Substitutions in an antibody against the LTD domain of IFA-2

The target is the lamin tail domain (LTD) of IFA-2, an intermediate filament protein from Caenorhabditis elegans. The site is a patch made mostly of loops, with a few strand residues, and the binder is an antibody Fv. Every structure and every effect on binding described here is computed, with nothing measured.

Target sequence: SRTSYQRSAKGNVAIKETSPEGKFVILENTHRAKEEPLGDWKLKRKIDGKREIVFTFPSDYILHPFQSVKIFARGQGIANPPEVLIFEGDETFGVGANVQTILYNNKGEERATHIQRQ

Starting design: VH: QVQLVQSGAEVKKPGSSVKVSCKASGYTFTTSSISWVRQAPGQGLEWIGGIILFIDLINYNAKFQGRVTITVDKSTTTAYMELSSLRSEDTAVYFCARRNNISAKRGMDVWGQGTTVTVSS VL: DIQMTQSPSSLSASVGDRVTITCKASQSIDNRLAWYQQKPGKAPKFLIYAASNLQSGVPDRFSGSGSGTDFTLTISSLQPEDFATYFCQQSLIYPWTFGQGTKLEIK

Numbering runs sequentially along each chain and follows no antibody scheme. One side of the target site is a highly charged loop including Arg32, Ala33, Lys34, Glu35 and Pro37. The other runs from Asp60 to Gln67, with Pro82 and Glu83 nearby.

At the start, light-chain CDR-L3 lies along target residues 33 to 35, and heavy-chain Arg99 forms a salt bridge with target Glu35. Other CDR-H3 residues meet target Asp60, Ile62 and His64, while CDR-H2 covers His64 to Gln67. Each mutant is built on and compared with the template, meaning the best design so far.

What does heavy-chain Leu57Lys/Ile58Thr do together with light-chain Ile93Glu?

Prediction: The mutant is inferior by the score. In the template, heavy-chain Leu57 rests on target Pro65 and Phe66, light-chain Ile93 lies against target Ala33 and Lys34, and heavy-chain Ile58 has no stable contact. Putting charges at two hydrophobic contacts may be costly, but the mutant cannot be placed reliably and no single substitution can be blamed.

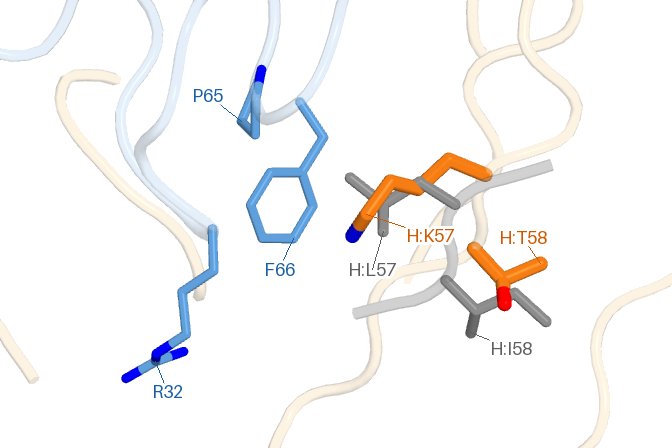
Heavy-chain Leu57Lys/Ile58Thr, with old side chains in gray, new ones in orange, and target Arg32, Pro65 and Phe66 in blue. The close-ups each come from a single predicted structure, whose polar contacts are dashed; the text follows the consensus of the predictions, so the two can differ.

How does heavy-chain Lys105Pro fare in CDR-H3?

Prediction: It is far inferior by the score. Lys105 has no lasting contact with the target, yet the mutant has no dependable binding pose. Lost contacts do not explain this, though proline restricts the backbone and may distort the loop in this particular sequence.

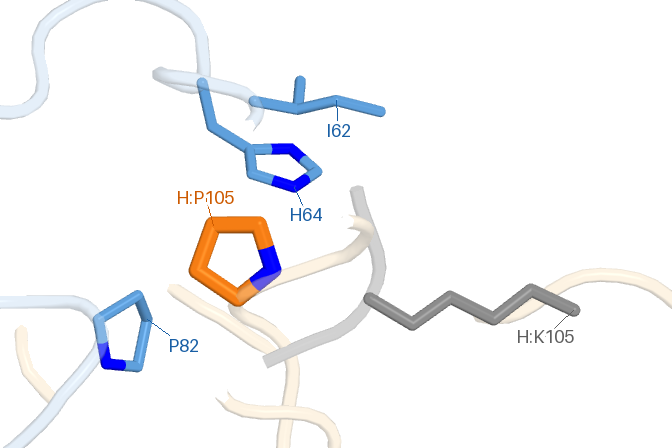
Heavy-chain Lys105Pro near target Ile62, His64 and Pro82, with the old binder laid onto the new pose.

What about heavy-chain Ala104Ser with light-chain Leu92Asp?

Prediction: The pair is probably inferior by the score. Light-chain Asp92 keeps the backbone hydrogen bond to target Glu35 and replaces leucine's packing on target Lys34 with a salt bridge, but that lysine now sits near the like charge of light-chain Arg32. Heavy-chain residue 104 shifts from target Asp60 to Ile62, which heavy-chain Arg106 leaves, while heavy-chain Ser103 and Lys105 pick up Asp60. Repulsion may offset the new salt bridge.

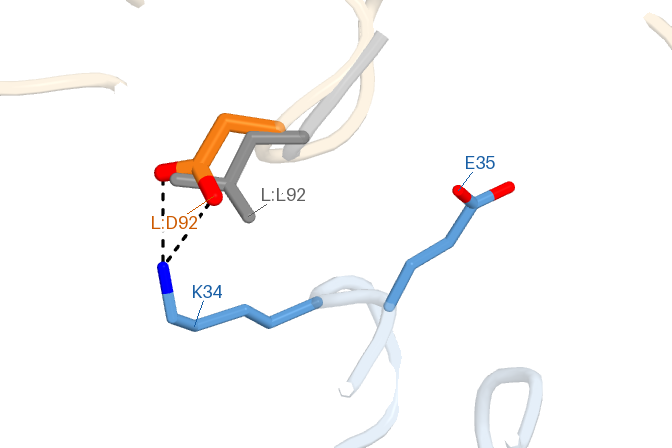
Light-chain Leu92Asp beside target Lys34 and Glu35.

What happens with heavy-chain Arg99Thr?

Prediction: This substitution is predicted to be very harmful. Arg99, in CDR-H3, pairs with target Glu35, and threonine has neither the charge nor the reach to do so. That loss plausibly explains why no convincing complex emerges.

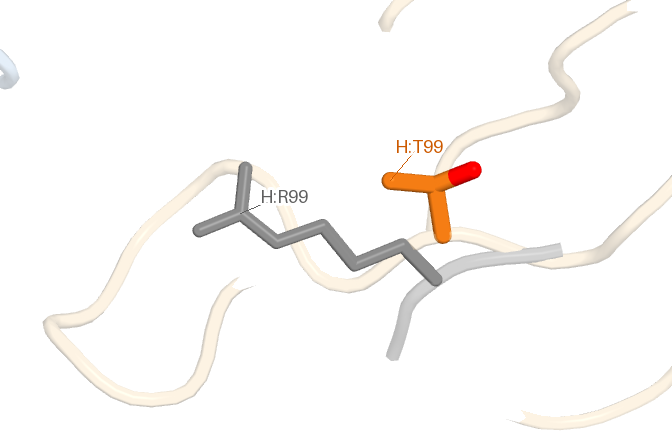
Heavy-chain Arg99Thr, with the old binder superimposed on the new pose.

What is the effect of heavy-chain Arg106Lys?

Prediction: The mutant is superior by the score and becomes the template. Arg106 hydrogen-bonds to the backbone of target Asp60 and leans on Asp60 and Ile62, whereas lysine makes no consistent target contact. The contacts therefore do not explain the gain. Perhaps the slimmer side chain lets CDR-H3 settle more comfortably while keeping its charge.

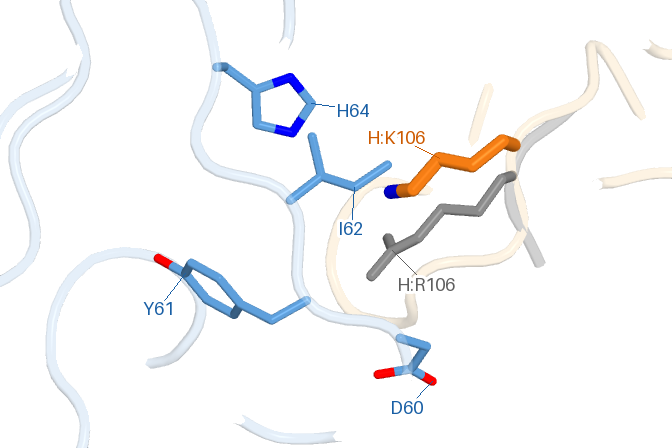
Heavy-chain Arg106Lys with target Asp60, Tyr61, Ile62 and His64.

How does heavy-chain Ala104Ser combine with light-chain Ile93Glu?

Prediction: Together they are predicted to be harmful. Heavy-chain Ser104 trades alanine's packing on target Asp60 for a backbone hydrogen bond to it and a contact with Ile62, while heavy-chain Ile52 loses target His64. Light-chain Glu93 still lies on target Ala33 and Lys34 but gains no salt bridge. It may be paying to shed water without a charged partner, although the two substitutions are not separated.

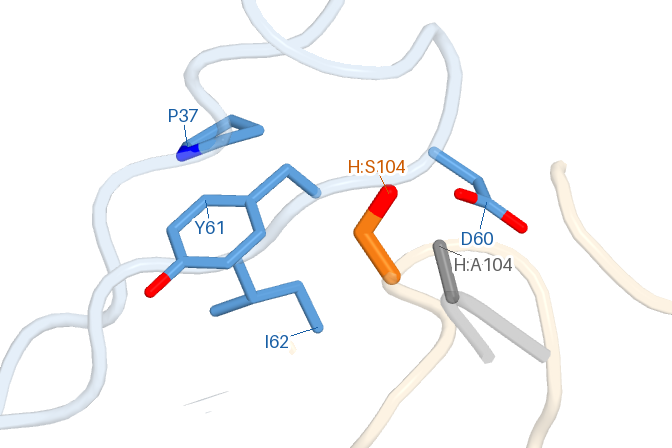
Heavy-chain Ala104Ser among target Pro37, Asp60, Tyr61 and Ile62.

What follows from heavy-chain Arg99Asn?

Prediction: By the score, it is far inferior. The arginine that bridges to target Glu35 is gone, and the antibody's placement becomes uncertain. Asparagine can donate hydrogen bonds but, like threonine, is short and neutral, suggesting that polarity alone is not enough here.

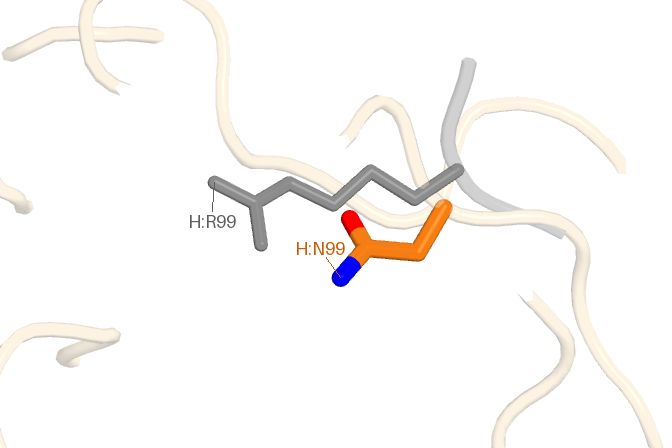
Heavy-chain Arg99Asn, with the old binder overlaid on the new pose.

How does light-chain Tyr94Val perform in CDR-L3?

Prediction: It is predicted to be strongly harmful. Tyr94 shares a backbone hydrogen bond with target Ala33 and touches both Ala33 and Pro65, linking the two sides of the site. Valine is probably too small to span that gap, and the mutant finds no well-defined pose.

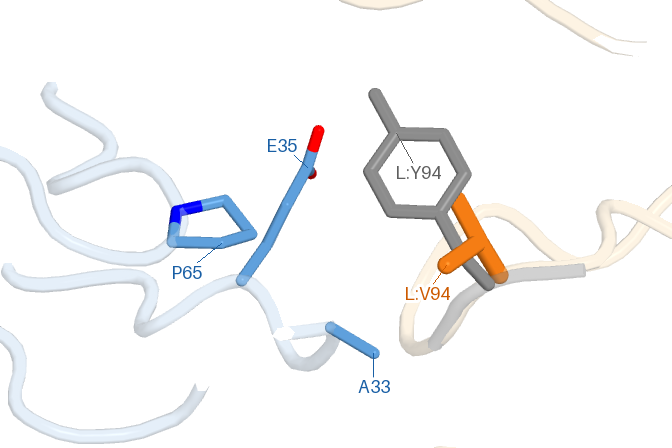
Light-chain Tyr94Val with target Ala33, Glu35 and Pro65.

What does light-chain Arg32Glu do in CDR-L1?

Prediction: The charge reversal is far inferior by the score. In the current template, light-chain Arg32 makes its own salt bridge to target Glu35. Glutamate would turn that attraction into repulsion, a likely reason the modelled complex becomes unreliable.

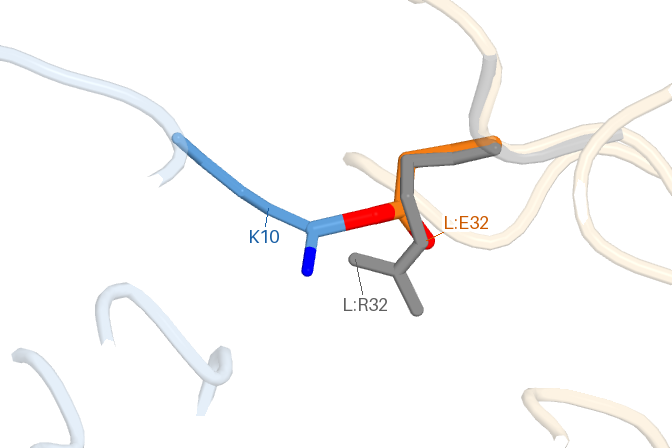
Light-chain Arg32Glu and target Lys10, with the old binder laid onto the new pose.

What if heavy-chain Lys106Arg accompanies light-chain Leu92Asp?

Prediction: This combination is predicted to be very harmful. The restored heavy-chain arginine touches target Pro37 and Ile62, where lysine had no steady partner. Elsewhere in the heavy chain, Ile52 moves from target His64 to Pro65, Ile55 reaches target Phe66, and Asn101 hydrogen-bonds to target His64.

Light-chain Asp92 again forms a salt bridge with target Lys34, but target Glu35 loses both its backbone bond to that position and its salt bridge to light-chain Arg32. Those losses may outweigh the added contacts, though the mutant also undoes an earlier gain.

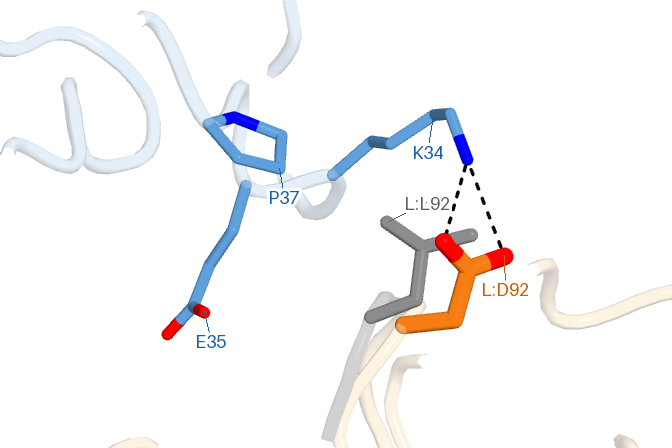
Light-chain Leu92Asp with target Lys34, Glu35 and Pro37.

How does heavy-chain Leu57Lys behave alone?

Prediction: It is inferior by the score. The lysine keeps leucine's contact with target Pro65, adds Phe66, and hydrogen-bonds to the backbone of target Arg32. Light-chain Tyr94 gains a hydrogen bond to target Glu35, while heavy-chain Ile55 loses target Gln67. The contacts give no clear cause, but a charge may be poorly suited to this nonpolar patch.

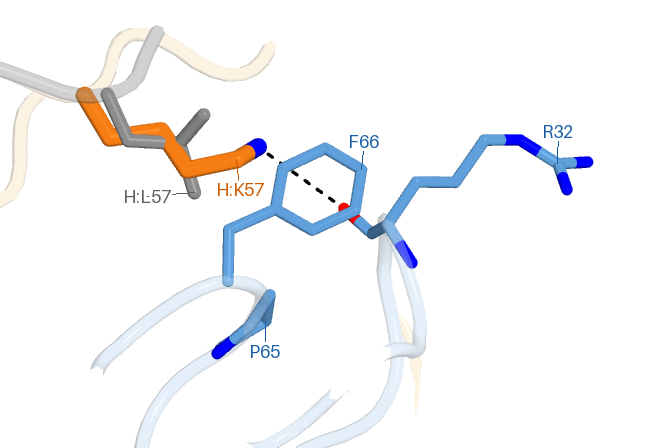
Heavy-chain Leu57Lys beside target Arg32, Pro65 and Phe66.

What comes of light-chain Ile93Tyr?

Prediction: The substitution is predicted to be highly harmful. Ile93 fits against target Ala33 and Lys34, between two light-chain residues that bond to the target backbone. A bulky ring might disturb that pairing, but there is no trustworthy pose in which to check.

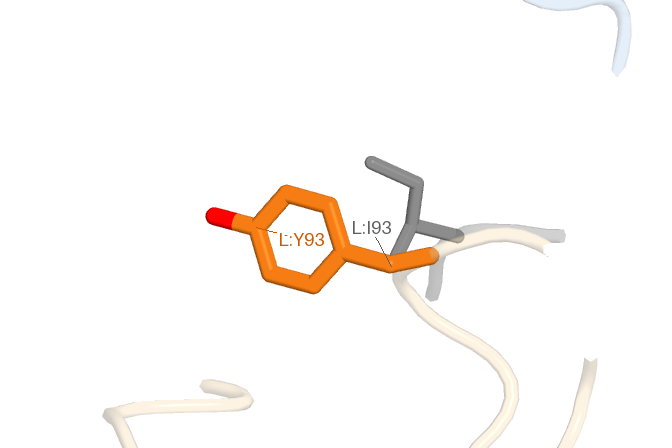
Light-chain Ile93Tyr, with the old binder superimposed on the new pose.

What about heavy-chain Ile55Tyr with light-chain Tyr94His?

Prediction: The mutant is far inferior by the score. It alters both the heavy-chain contact with target Gln67 and the light-chain link between target Ala33 and Pro65, and its binding mode is unresolved. The earlier valine result makes losing Tyr94 a reasonable suspect, though either substitution could contribute.

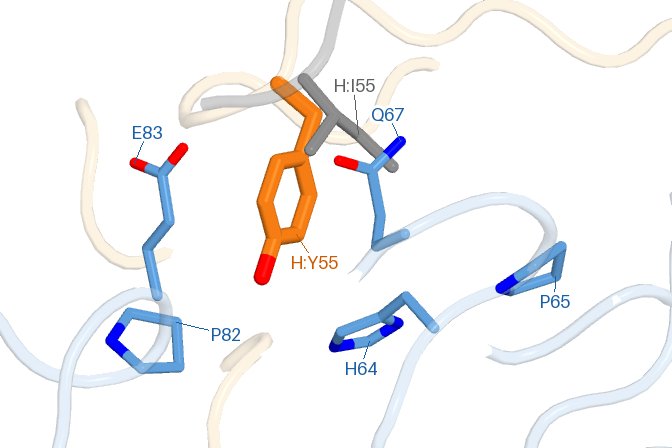
Heavy-chain Ile55Tyr with target His64, Pro65, Gln67, Pro82 and Glu83.

What is the effect of light-chain Trp96Asn?

Prediction: It is predicted to be very harmful. Trp96 only grazes target Glu35, so direct contact hardly explains why the mutant lacks a reliable pose. This CDR-L3 position commonly lies where the two antibody chains meet, and the large ring may support the surrounding loops.

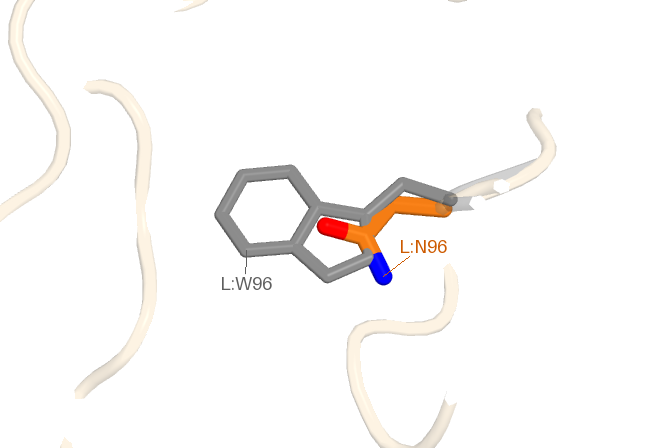
Light-chain Trp96Asn, with the old binder overlaid on the new pose.

How does heavy-chain Asn59Tyr/Arg99Met fare with light-chain Leu92Phe?

Prediction: By the score, the trio is far inferior. In the template, heavy-chain Asn59 brushes target Arg32 and Ala33, light-chain Leu92 holds target Lys34 and Glu35, and heavy-chain Arg99 pairs with Glu35. The mutant cannot be positioned with confidence. Methionine is long but uncharged, so losing the salt bridge could be enough, although the two new rings are untested alone.

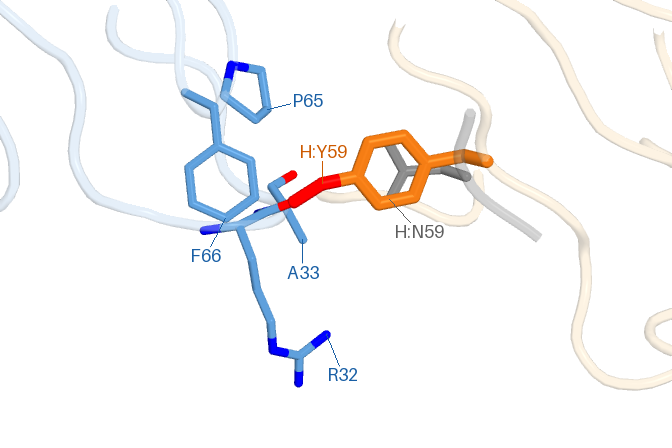
Heavy-chain Asn59Tyr near target Arg32, Ala33, Pro65 and Phe66.

What does heavy-chain Ile55Asn/Lys105Pro do with light-chain Leu92His?

Prediction: This mutant is superior by the score, and all three substitutions enter the template. Heavy-chain Pro105 sits against target Ile62 and His64, where lysine had no stable contact. Light-chain His92 preserves the packing on target Lys34 and the backbone bond to Glu35. Heavy-chain residue 55 gives up target Gln67 for a glancing touch on Pro65, and heavy-chain Asn59 gains a hydrogen bond to the backbone of target Arg32.

The same proline is predicted to be very harmful alone in the starting design. Here it has two accompanying substitutions and lysine next door at heavy-chain position 106, so its effect appears to depend on context. None of the three can take sole credit.

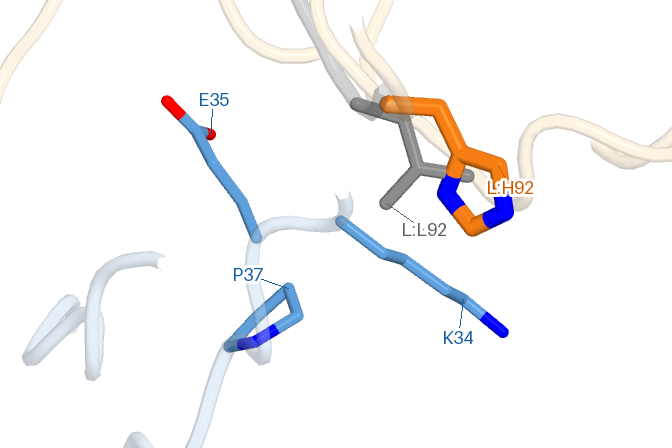
Light-chain Leu92His beside target Lys34, Glu35 and Pro37.

What happens with light-chain Ser91Tyr?

Prediction: It is probably inferior by the score. Serine and tyrosine both make only marginal contact with target Glu35. In the heavy chain, Asn101 gains a backbone hydrogen bond to target His64, Ile102 meets target Pro81, and Ala104 swaps packing on target Asp60 for a backbone hydrogen bond. The ring may nudge CDR-H3, but these contacts do not explain a decline.

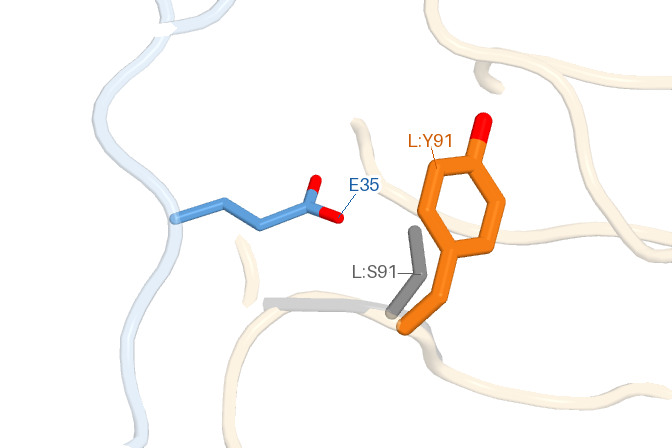
Light-chain Ser91Tyr with target Glu35.

How does heavy-chain Asn101Leu/Ala104Ser perform?

Prediction: The pair is predicted to be helpful and is carried forward. Leu101 packs against target His64, where asparagine has no steady contact in the template, and Ser104 replaces alanine's packing on target Asp60 with a hydrogen bond. A nonpolar side chain against a ring and a hydroxyl near an acid both make chemical sense. Ser104 also appears in two mutants that are not kept, however, and neither substitution is tested alone.

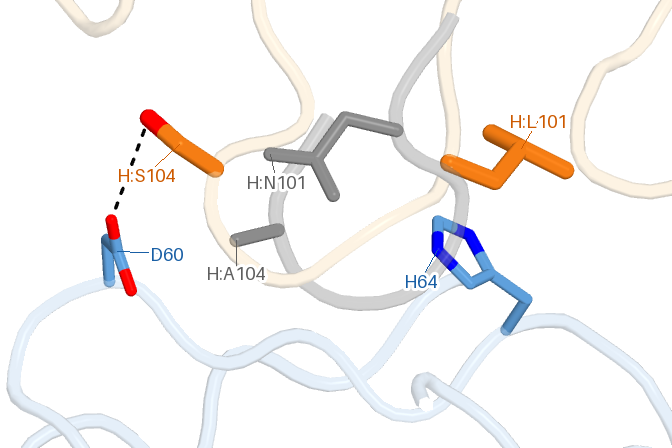
Heavy-chain Asn101Leu/Ala104Ser with target Asp60 and His64, the old binder laid onto the new pose.

That mutant is the best design overall, far superior to the start by the score and with a confidently predicted interface. It carries heavy-chain Ile55Asn/Asn101Leu/Ala104Ser/Lys105Pro/Arg106Lys and light-chain Leu92His.

Final design: VH: QVQLVQSGAEVKKPGSSVKVSCKASGYTFTTSSISWVRQAPGQGLEWIGGIILFNDLINYNAKFQGRVTITVDKSTTTAYMELSSLRSEDTAVYFCARRNLISSPKGMDVWGQGTTVTVSS VL: DIQMTQSPSSLSASVGDRVTITCKASQSIDNRLAWYQQKPGKAPKFLIYAASNLQSGVPDRFSGSGSGTDFTLTISSLQPEDFATYFCQQSHIYPWTFGQGTKLEIK

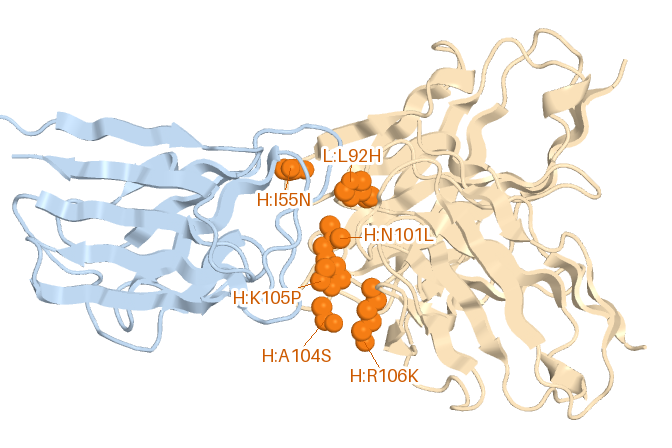
The whole final complex, with the target in pale blue, the binder in pale orange, and side chains that differ from the start as orange spheres.

The predictions favor, above all, positive charge around target Glu35. In the final design, heavy-chain Arg99 and light-chain Arg32 form salt bridges to it, and the small light-chain Ser91 adds a hydrogen bond. They also favor keeping CDR-L3 paired with the target backbone through light-chain His92 and Tyr94, with hydrophobic Ile93 between them, the tyrosine reaching target Pro65, and the large Trp96 retained.

On the other side of the site, the favored design uses nonpolar packing edged with hydrogen bonds. Heavy-chain Ile52 and Leu57 cover target Pro65, with Leu57 also on Phe66. Heavy-chain Phe54, which is never varied, lies against target His64, Gln67, Pro82 and Glu83. Heavy-chain Leu101 and Pro105 meet target His64, the proline also touching Ile62. Small polar heavy-chain residues supply hydrogen bonds: Ser104 to target Asp60, and Asn55 and Asn59 to the backbones of target Pro65 and Arg32. Lysine is preferred to arginine at heavy-chain position 106.

The predictions argue against removing either arginine at target Glu35, shrinking light-chain Tyr94 or Trp96, or putting lysine at heavy-chain position 57 or tyrosine at light-chain position 93. Acids at light-chain positions 92 and 93 appear only in mutants that are not kept, despite the nearby target Lys34. Heavy-chain Pro105 is favored only with its accompanying substitutions, so they are best kept together.